Engineer: What is the target, and where does the binder sit?

Analyst: It is a YgjP-like metallopeptidase domain-containing protein from Eubacteriales. The site spans an exposed strand, the basic loop leading into it, and a histidine-rich cleft. Every structure and binding change here is a computed prediction, not an observation.

Engineer: The target sequence is: MQNIELIRSNRKTIAIEVTKDLRVIVRAPLKVSIKEINRFVGEKSDWIEKSLKKMQERANEAPKGKALSEQDIKLLVTRAKRILPPKVDKYAKIIGVDYNHITIRLQKSRWGSCSGKGNLNFNCLLMRAPEEIIDYVVVHELCHRLEMNHSDRFWAHVERVIPDYKERRKWLKEHGSELSYM

The starting design, a three-helix minibinder of 74 residues, is: MTEFERWMAELKRELSEAIHDLYYNGYDDEDNRLDGLKEELEEIAKDAVTEEDRRAVEAKRREYESIKRDLAEE

The first step is Gly36Asn/Glu40Asp, in helix 2. Gly36 has no stable contact, while Glu40 lies against target Arg11 and Lys12 and hydrogen-bonds to Lys12 and Thr13. True or false: the variant is predicted to bind less tightly than the start.

Analyst: False; it is predicted to bind more tightly and becomes the current lead. Asn36 rests on target Ala15 and hydrogen-bonds to the Ile16 backbone, while Asp40 keeps the loop hydrogen bonds. The new bond to the strand may help, but neither mutation is tested alone.

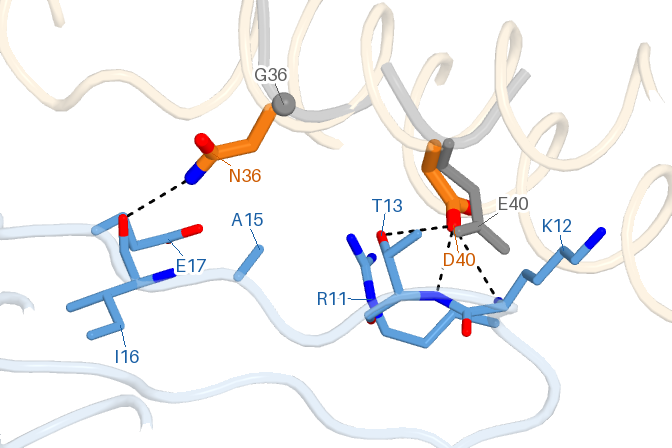
Gly36Asn/Glu40Asp, with old side chains gray, new ones orange, and target residues including Lys12, Thr13, Ala15 and Ile16 blue. Here and below, any dashes link polar atoms that lie close in one sampled model; the text counts only contacts that most of the models share.

Engineer: Does Asn36Arg, replacing that link to target Ala15 and Ile16, compromise binding?

Analyst: Yes, severely, in the prediction. Arg36 reaches target Trp47 but gives up both strand contacts, and binder Asp40 loses its bond to the target's Lys12 backbone. A short amide probably fits beside the strand better than a long, charged side chain.

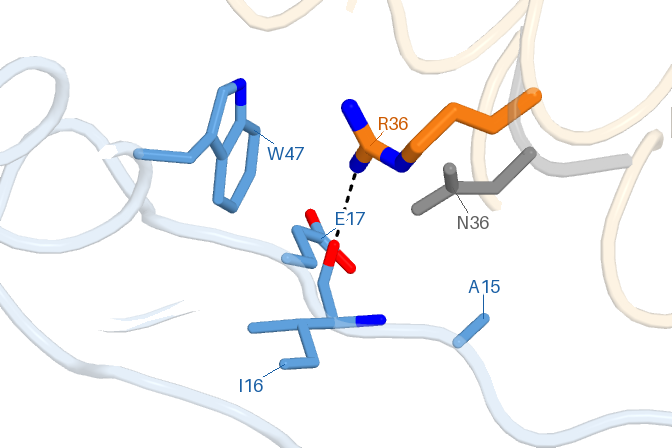
Asn36Arg with target Ala15, Ile16, Glu17 and Trp47.

Engineer: Binder Asp40 touches target Arg11 and hydrogen-bonds to Lys12 and Thr13. What's Asp40Trp likely to do to binding?

Analyst: Likely diminish it greatly. The variant has no reliable predicted placement, so its contacts are unknown. An indole presumably cannot replace a small carboxylate that accepts backbone hydrogen bonds.

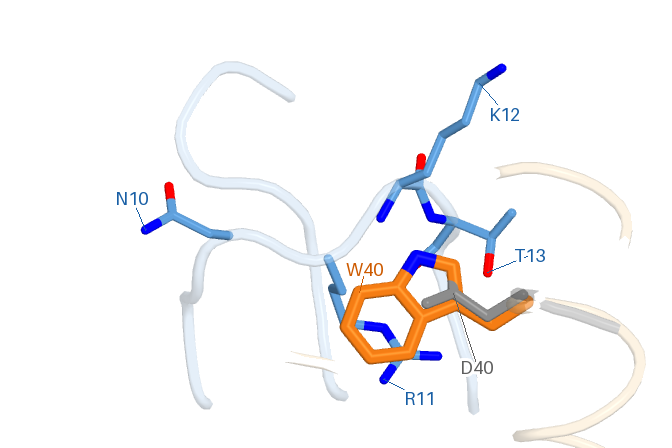
Asp40Trp, overlaid on the current lead's pose, with target Asn10 through Thr13.

Engineer: Arg33, in helix 2, forms a salt bridge with target Glu17 but sits near the like-charged Arg27. Identify the impact of Arg33Ala.

Analyst: Predicted binding strength decreases. Ala33 makes no lasting contact, which suggests that the attraction to target Glu17 outweighs the nearby repulsion.

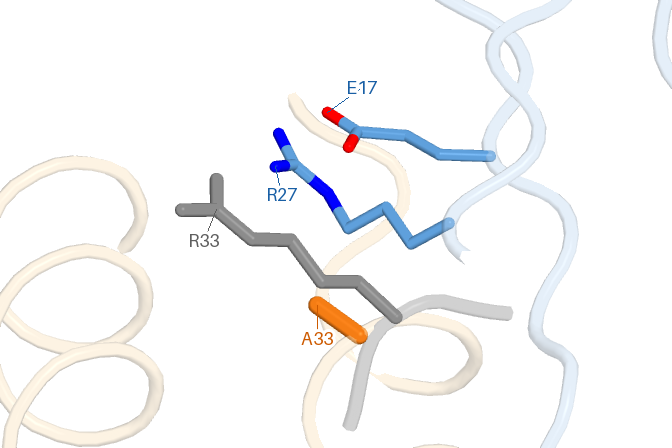
Arg33Ala with target Glu17 and Arg27.

Engineer: Ser16, in helix 1, only grazes target Met148, Asn149 and His150. Is Ser16Phe likely to hurt the interaction?

Analyst: No, it is expected to help, and it joins the current lead. Phe16 settles against those residues and target His144. The ring probably fills space that serine leaves open, burying surface against methionine and the histidines.

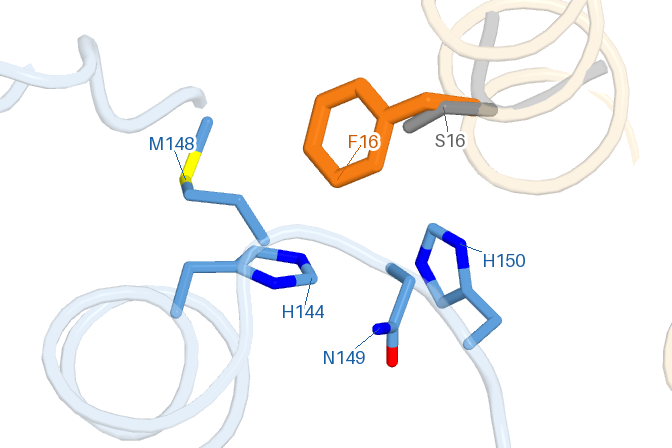
Ser16Phe with target His144, Met148, Asn149 and His150.

Engineer: Binder Asp40 still hydrogen-bonds to target Lys12 and Thr13. Does Asp40Phe compromise binding relative to the current lead?

Analyst: Yes, computed binding is far weaker. Phe40 touches both residues, but its ring cannot supply those hydrogen bonds. Binder Glu10 also loses target Ser9 and Asn10. As with tryptophan, aromatic bulk seems a poor match for this loop's polar backbone.

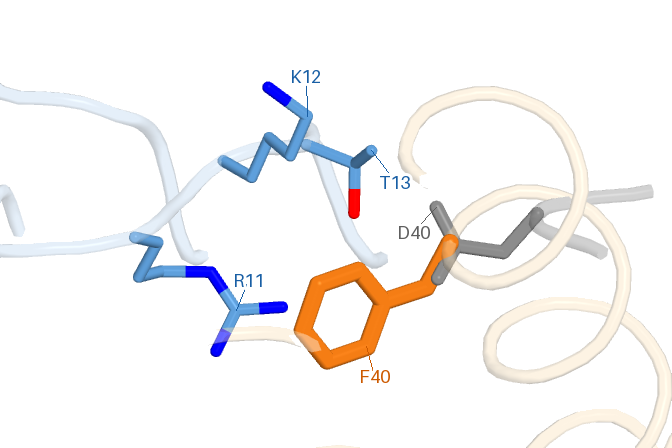
Asp40Phe with target Arg11, Lys12 and Thr13.

Engineer: Glu3, early in helix 1, has no consistent partner on the target. True or false: Glu3Gln binds less tightly than the current lead.

Analyst: False; predicted binding is roughly equal, and the mutation is not kept. Gln3 finds no partner either, so charge here appears to matter little.

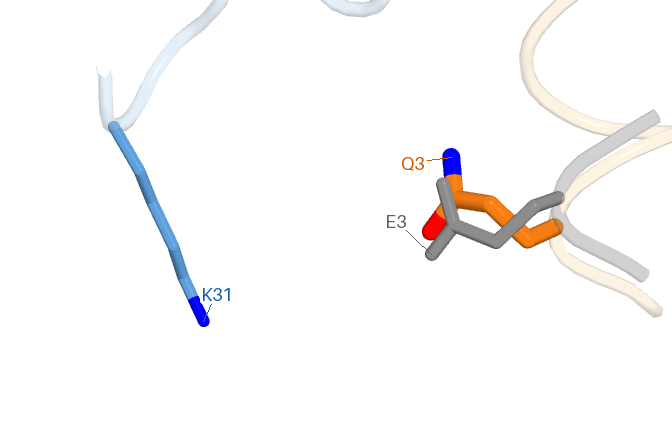
Glu3Gln with target Lys31.

Engineer: His20, in helix 1, hydrogen-bonds to target Glu141 and leans on His150. What's His20Lys likely to do?

Analyst: It is predicted to diminish binding sharply, with no dependable bound arrangement to inspect. Lysine could in principle pair with glutamate, so my inference is that the cleft needs histidine's shape and hydrogen-bond geometry more than a positive charge.

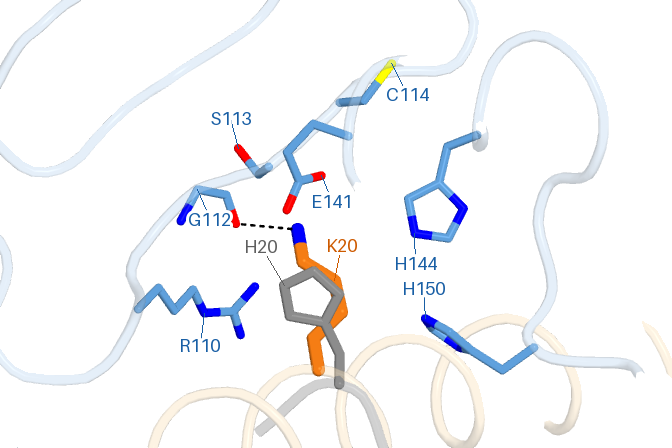
His20Lys with target residues including Arg110, Glu141, His144 and His150.

Engineer: Trp7, in helix 1, lies against target Arg11 and Lys12. Identify the impact of Trp7Glu.

Analyst: Modelled binding strength decreases. Glu7 gains a salt bridge to target Lys12 but lacks the Arg11 contact, and binder Glu10 loses target Ser9 and Asn10. A broad ring against these long side chains may be worth more than another charge pair.

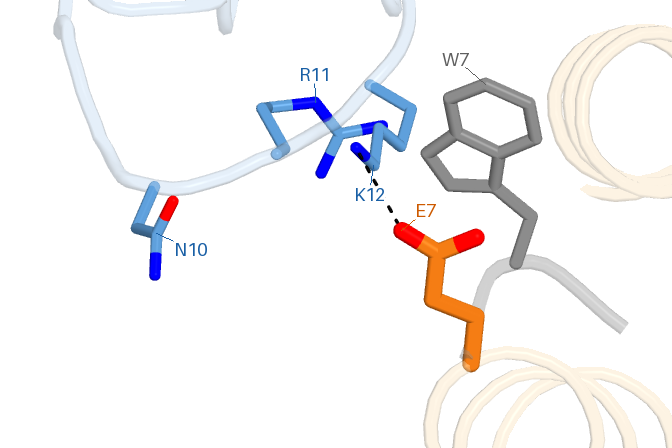
Trp7Glu with target Asn10, Arg11 and Lys12.

Engineer: Asp47, in helix 2, forms a salt bridge with target Lys12. Glu63, in helix 3, hydrogen-bonds to the target's His150 backbone. Is Asp47Asn/Glu63Asp likely to hurt?

Analyst: No, the predicted interaction stays about the same, and the current lead stands. Asn47 only brushes target Lys12, and Asp63 scarcely reaches Asn149 and Ser151. The lost bonds seem dispensable, perhaps because water competes for these polar groups.

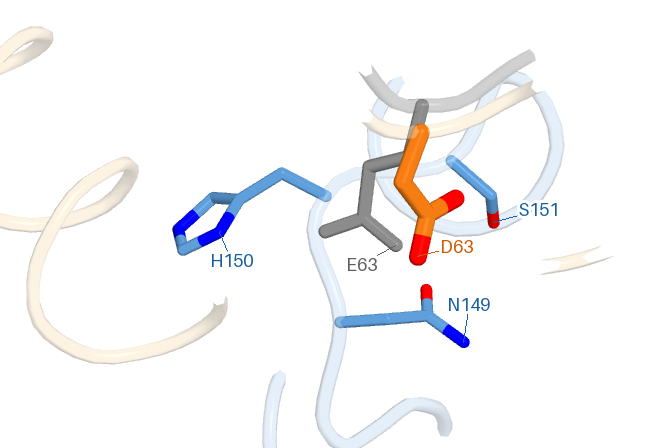
Glu63Asp with target Asn149, His150 and Ser151.

Engineer: Ile19, in helix 1, rests on target His150. True or false: Ile19Ala binds less tightly than the current lead.

Analyst: False; it is computed to bind more tightly and is carried forward. Ala19 still touches target His150, and now binder Ile67 does too, while binder Ser66 hydrogen-bonds to target Asp152. The smaller side chain may give helix 3 room to settle against the target.

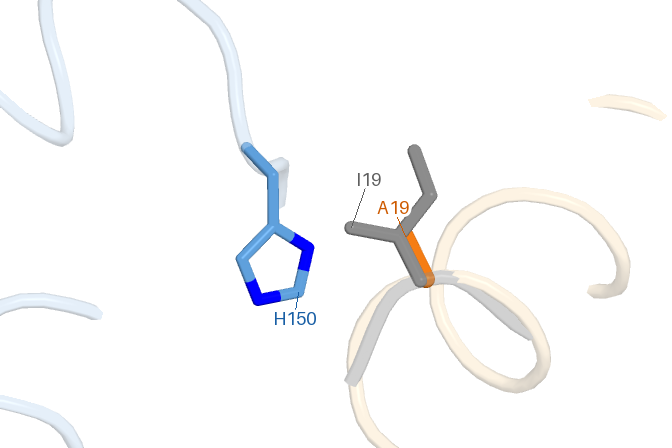
Ile19Ala with target His150.

Engineer: Arg6, in helix 1, contacts target Asn10. Does Arg6Asp compromise binding?

Analyst: No, its predicted binding about matches the current lead's, so Arg6 stays. Asp6 touches the same asparagine, suggesting that this contact is indifferent to the sign of the charge.

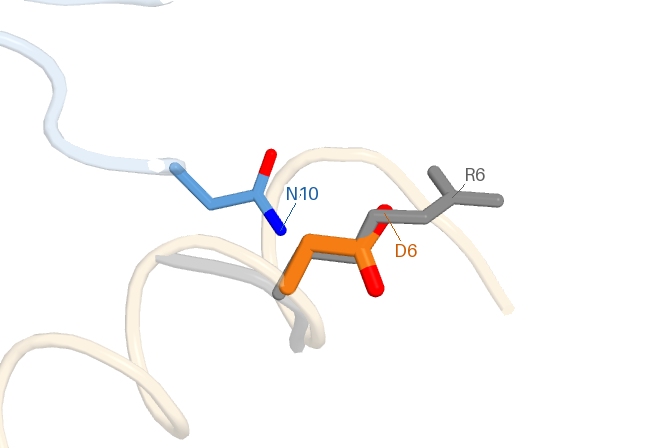
Arg6Asp with target Asn10.

Engineer: Binder Phe16 covers target His144, Met148, Asn149 and His150. What's Phe16Lys likely to do?

Analyst: Likely diminish binding, according to the prediction. Lys16 retains target His144 and Met148 but loses Asn149 and His150. Like serine, a slender lysine apparently covers this patch less well than a flat ring.

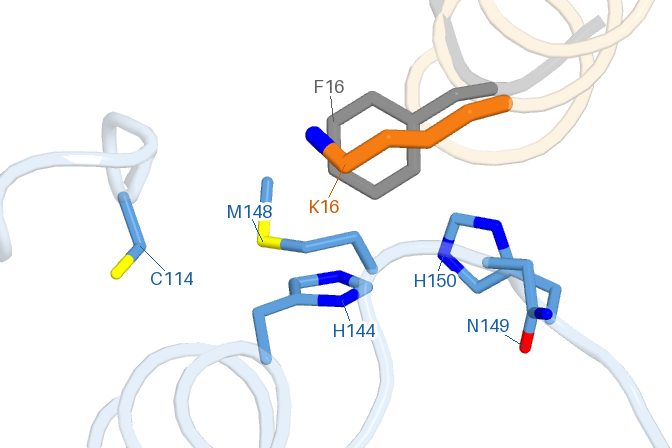
Phe16Lys with target Cys114, His144, Met148, Asn149 and His150.

Engineer: Glu10, in helix 1, hydrogen-bonds to target Ser9 and touches Asn10. Identify the impact of Glu10Asp.

Analyst: Computed binding strength is essentially unaffected, and Glu10 remains. The shorter Asp10 hydrogen-bonds to the side chain and backbone of target Asn10 instead, plausibly an even trade.

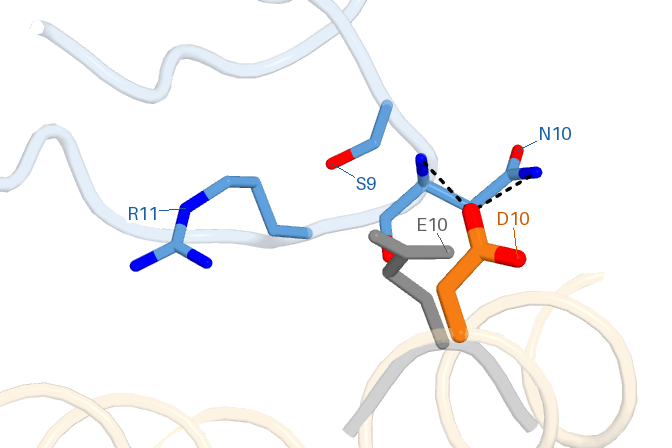
Glu10Asp with target Ser9, Asn10 and Arg11.

Engineer: The binder's own Glu17, in helix 1, pairs with target Arg110, while Leu37, in helix 2, skims target Arg11. Is Glu17Ile/Leu37Val likely to hurt?

Analyst: No, the interaction is expected to stay much the same, and the pair is not adopted. Neither new side chain holds a target contact. That salt bridge probably adds little, though the mutations could offset each other.

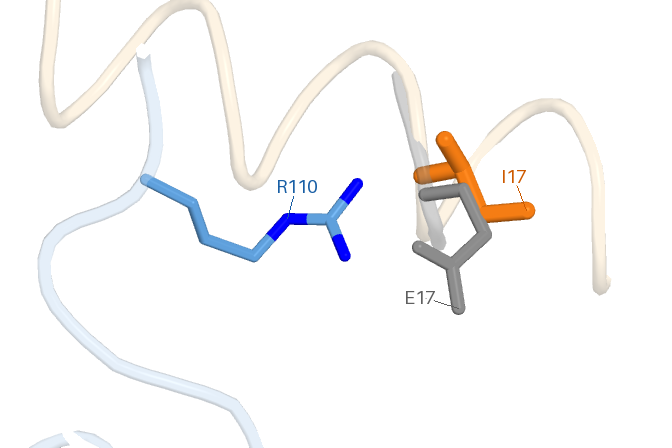
Glu17Ile with target Arg110.

Engineer: Glu30, in the loop after helix 1, forms a salt bridge with target Lys54. True or false: Glu30Gln binds less tightly than the current lead.

Analyst: False; modelled binding is roughly equal, so Glu30 is retained. Gln30 lies against target Lys54 and Met55 and hydrogen-bonds to Ser51, which may compensate for the missing charge pair.

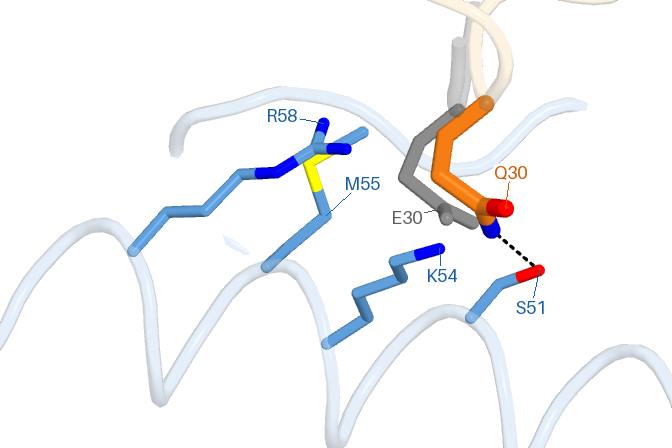
Glu30Gln with target Ser51, Lys54, Met55 and Arg58.

Engineer: Binder Ala19 sits against target His150. Does Ala19Leu compromise binding?

Analyst: Yes, predicted binding weakens. Leu19 still meets target His150, but binder Ile67 no longer does. Both leucine and isoleucine trail alanine, consistent with bulk here keeping helix 3 from that histidine.

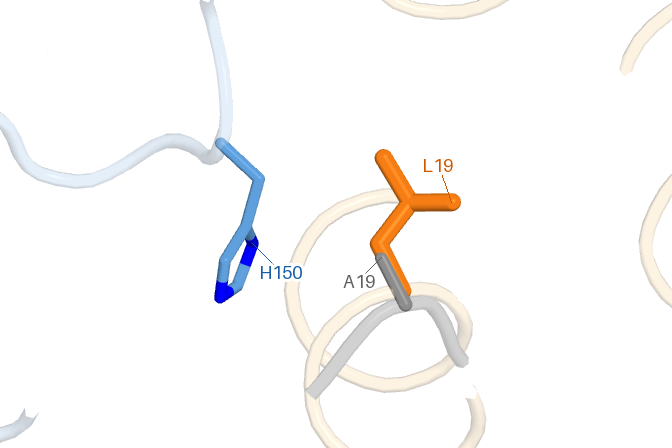
Ala19Leu with target His150.

Engineer: Which design ranks best overall?

Analyst: Gly36Asn/Glu40Asp/Ser16Phe/Ile19Ala. It is predicted to bind far better than the start, with a confidently modelled interface. Its sequence is: MTEFERWMAELKRELFEAAHDLYYNGYDDEDNRLDNLKEDLEEIAKDAVTEEDRRAVEAKRREYESIKRDLAEE

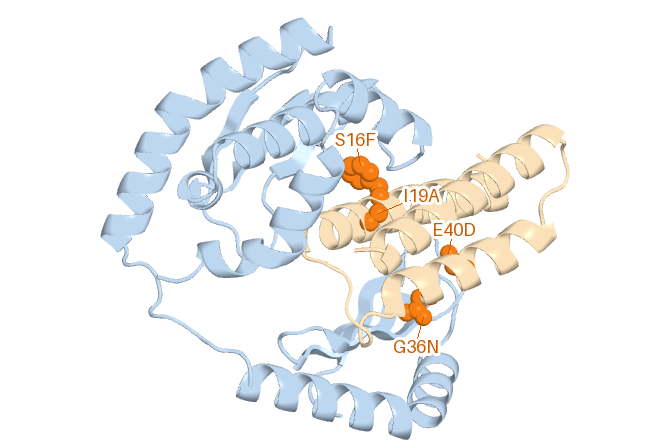
The whole complex, with the target pale blue, the binder pale orange, and the side chains of Ser16Phe/Ile19Ala/Gly36Asn/Glu40Asp as orange spheres.

Engineer: What does this target want from a binder?

Analyst: At the cleft, the predictions favor an aromatic ring at binder position 16 to cover the patch around target Met148, histidine at 20 to hydrogen-bond to target Glu141, and a small residue at 19 beside target His150. Binder Tyr23 and Tyr24 also nestle into this region, against target Trp155 and Trp111 respectively, though no step tests them.

Along the target's strand and basic loop, they favor compact polar side chains that bond to backbone, as binder Asn36 and Asp40 do. Those are supported by binder Trp7 against target Lys12, and binder Arg33 against target Glu17. The mutations tried at binder positions 3, 6, 10, 17, 30, 37, 47 and 63 change predicted binding little, even where salt bridges disappear.

The predictions argue most strongly against aromatics at 40, arginine at 36 and lysine at 20. They also disfavor lysine at 16, glutamate at 7, alanine at 33 and bulky aliphatic side chains at 19.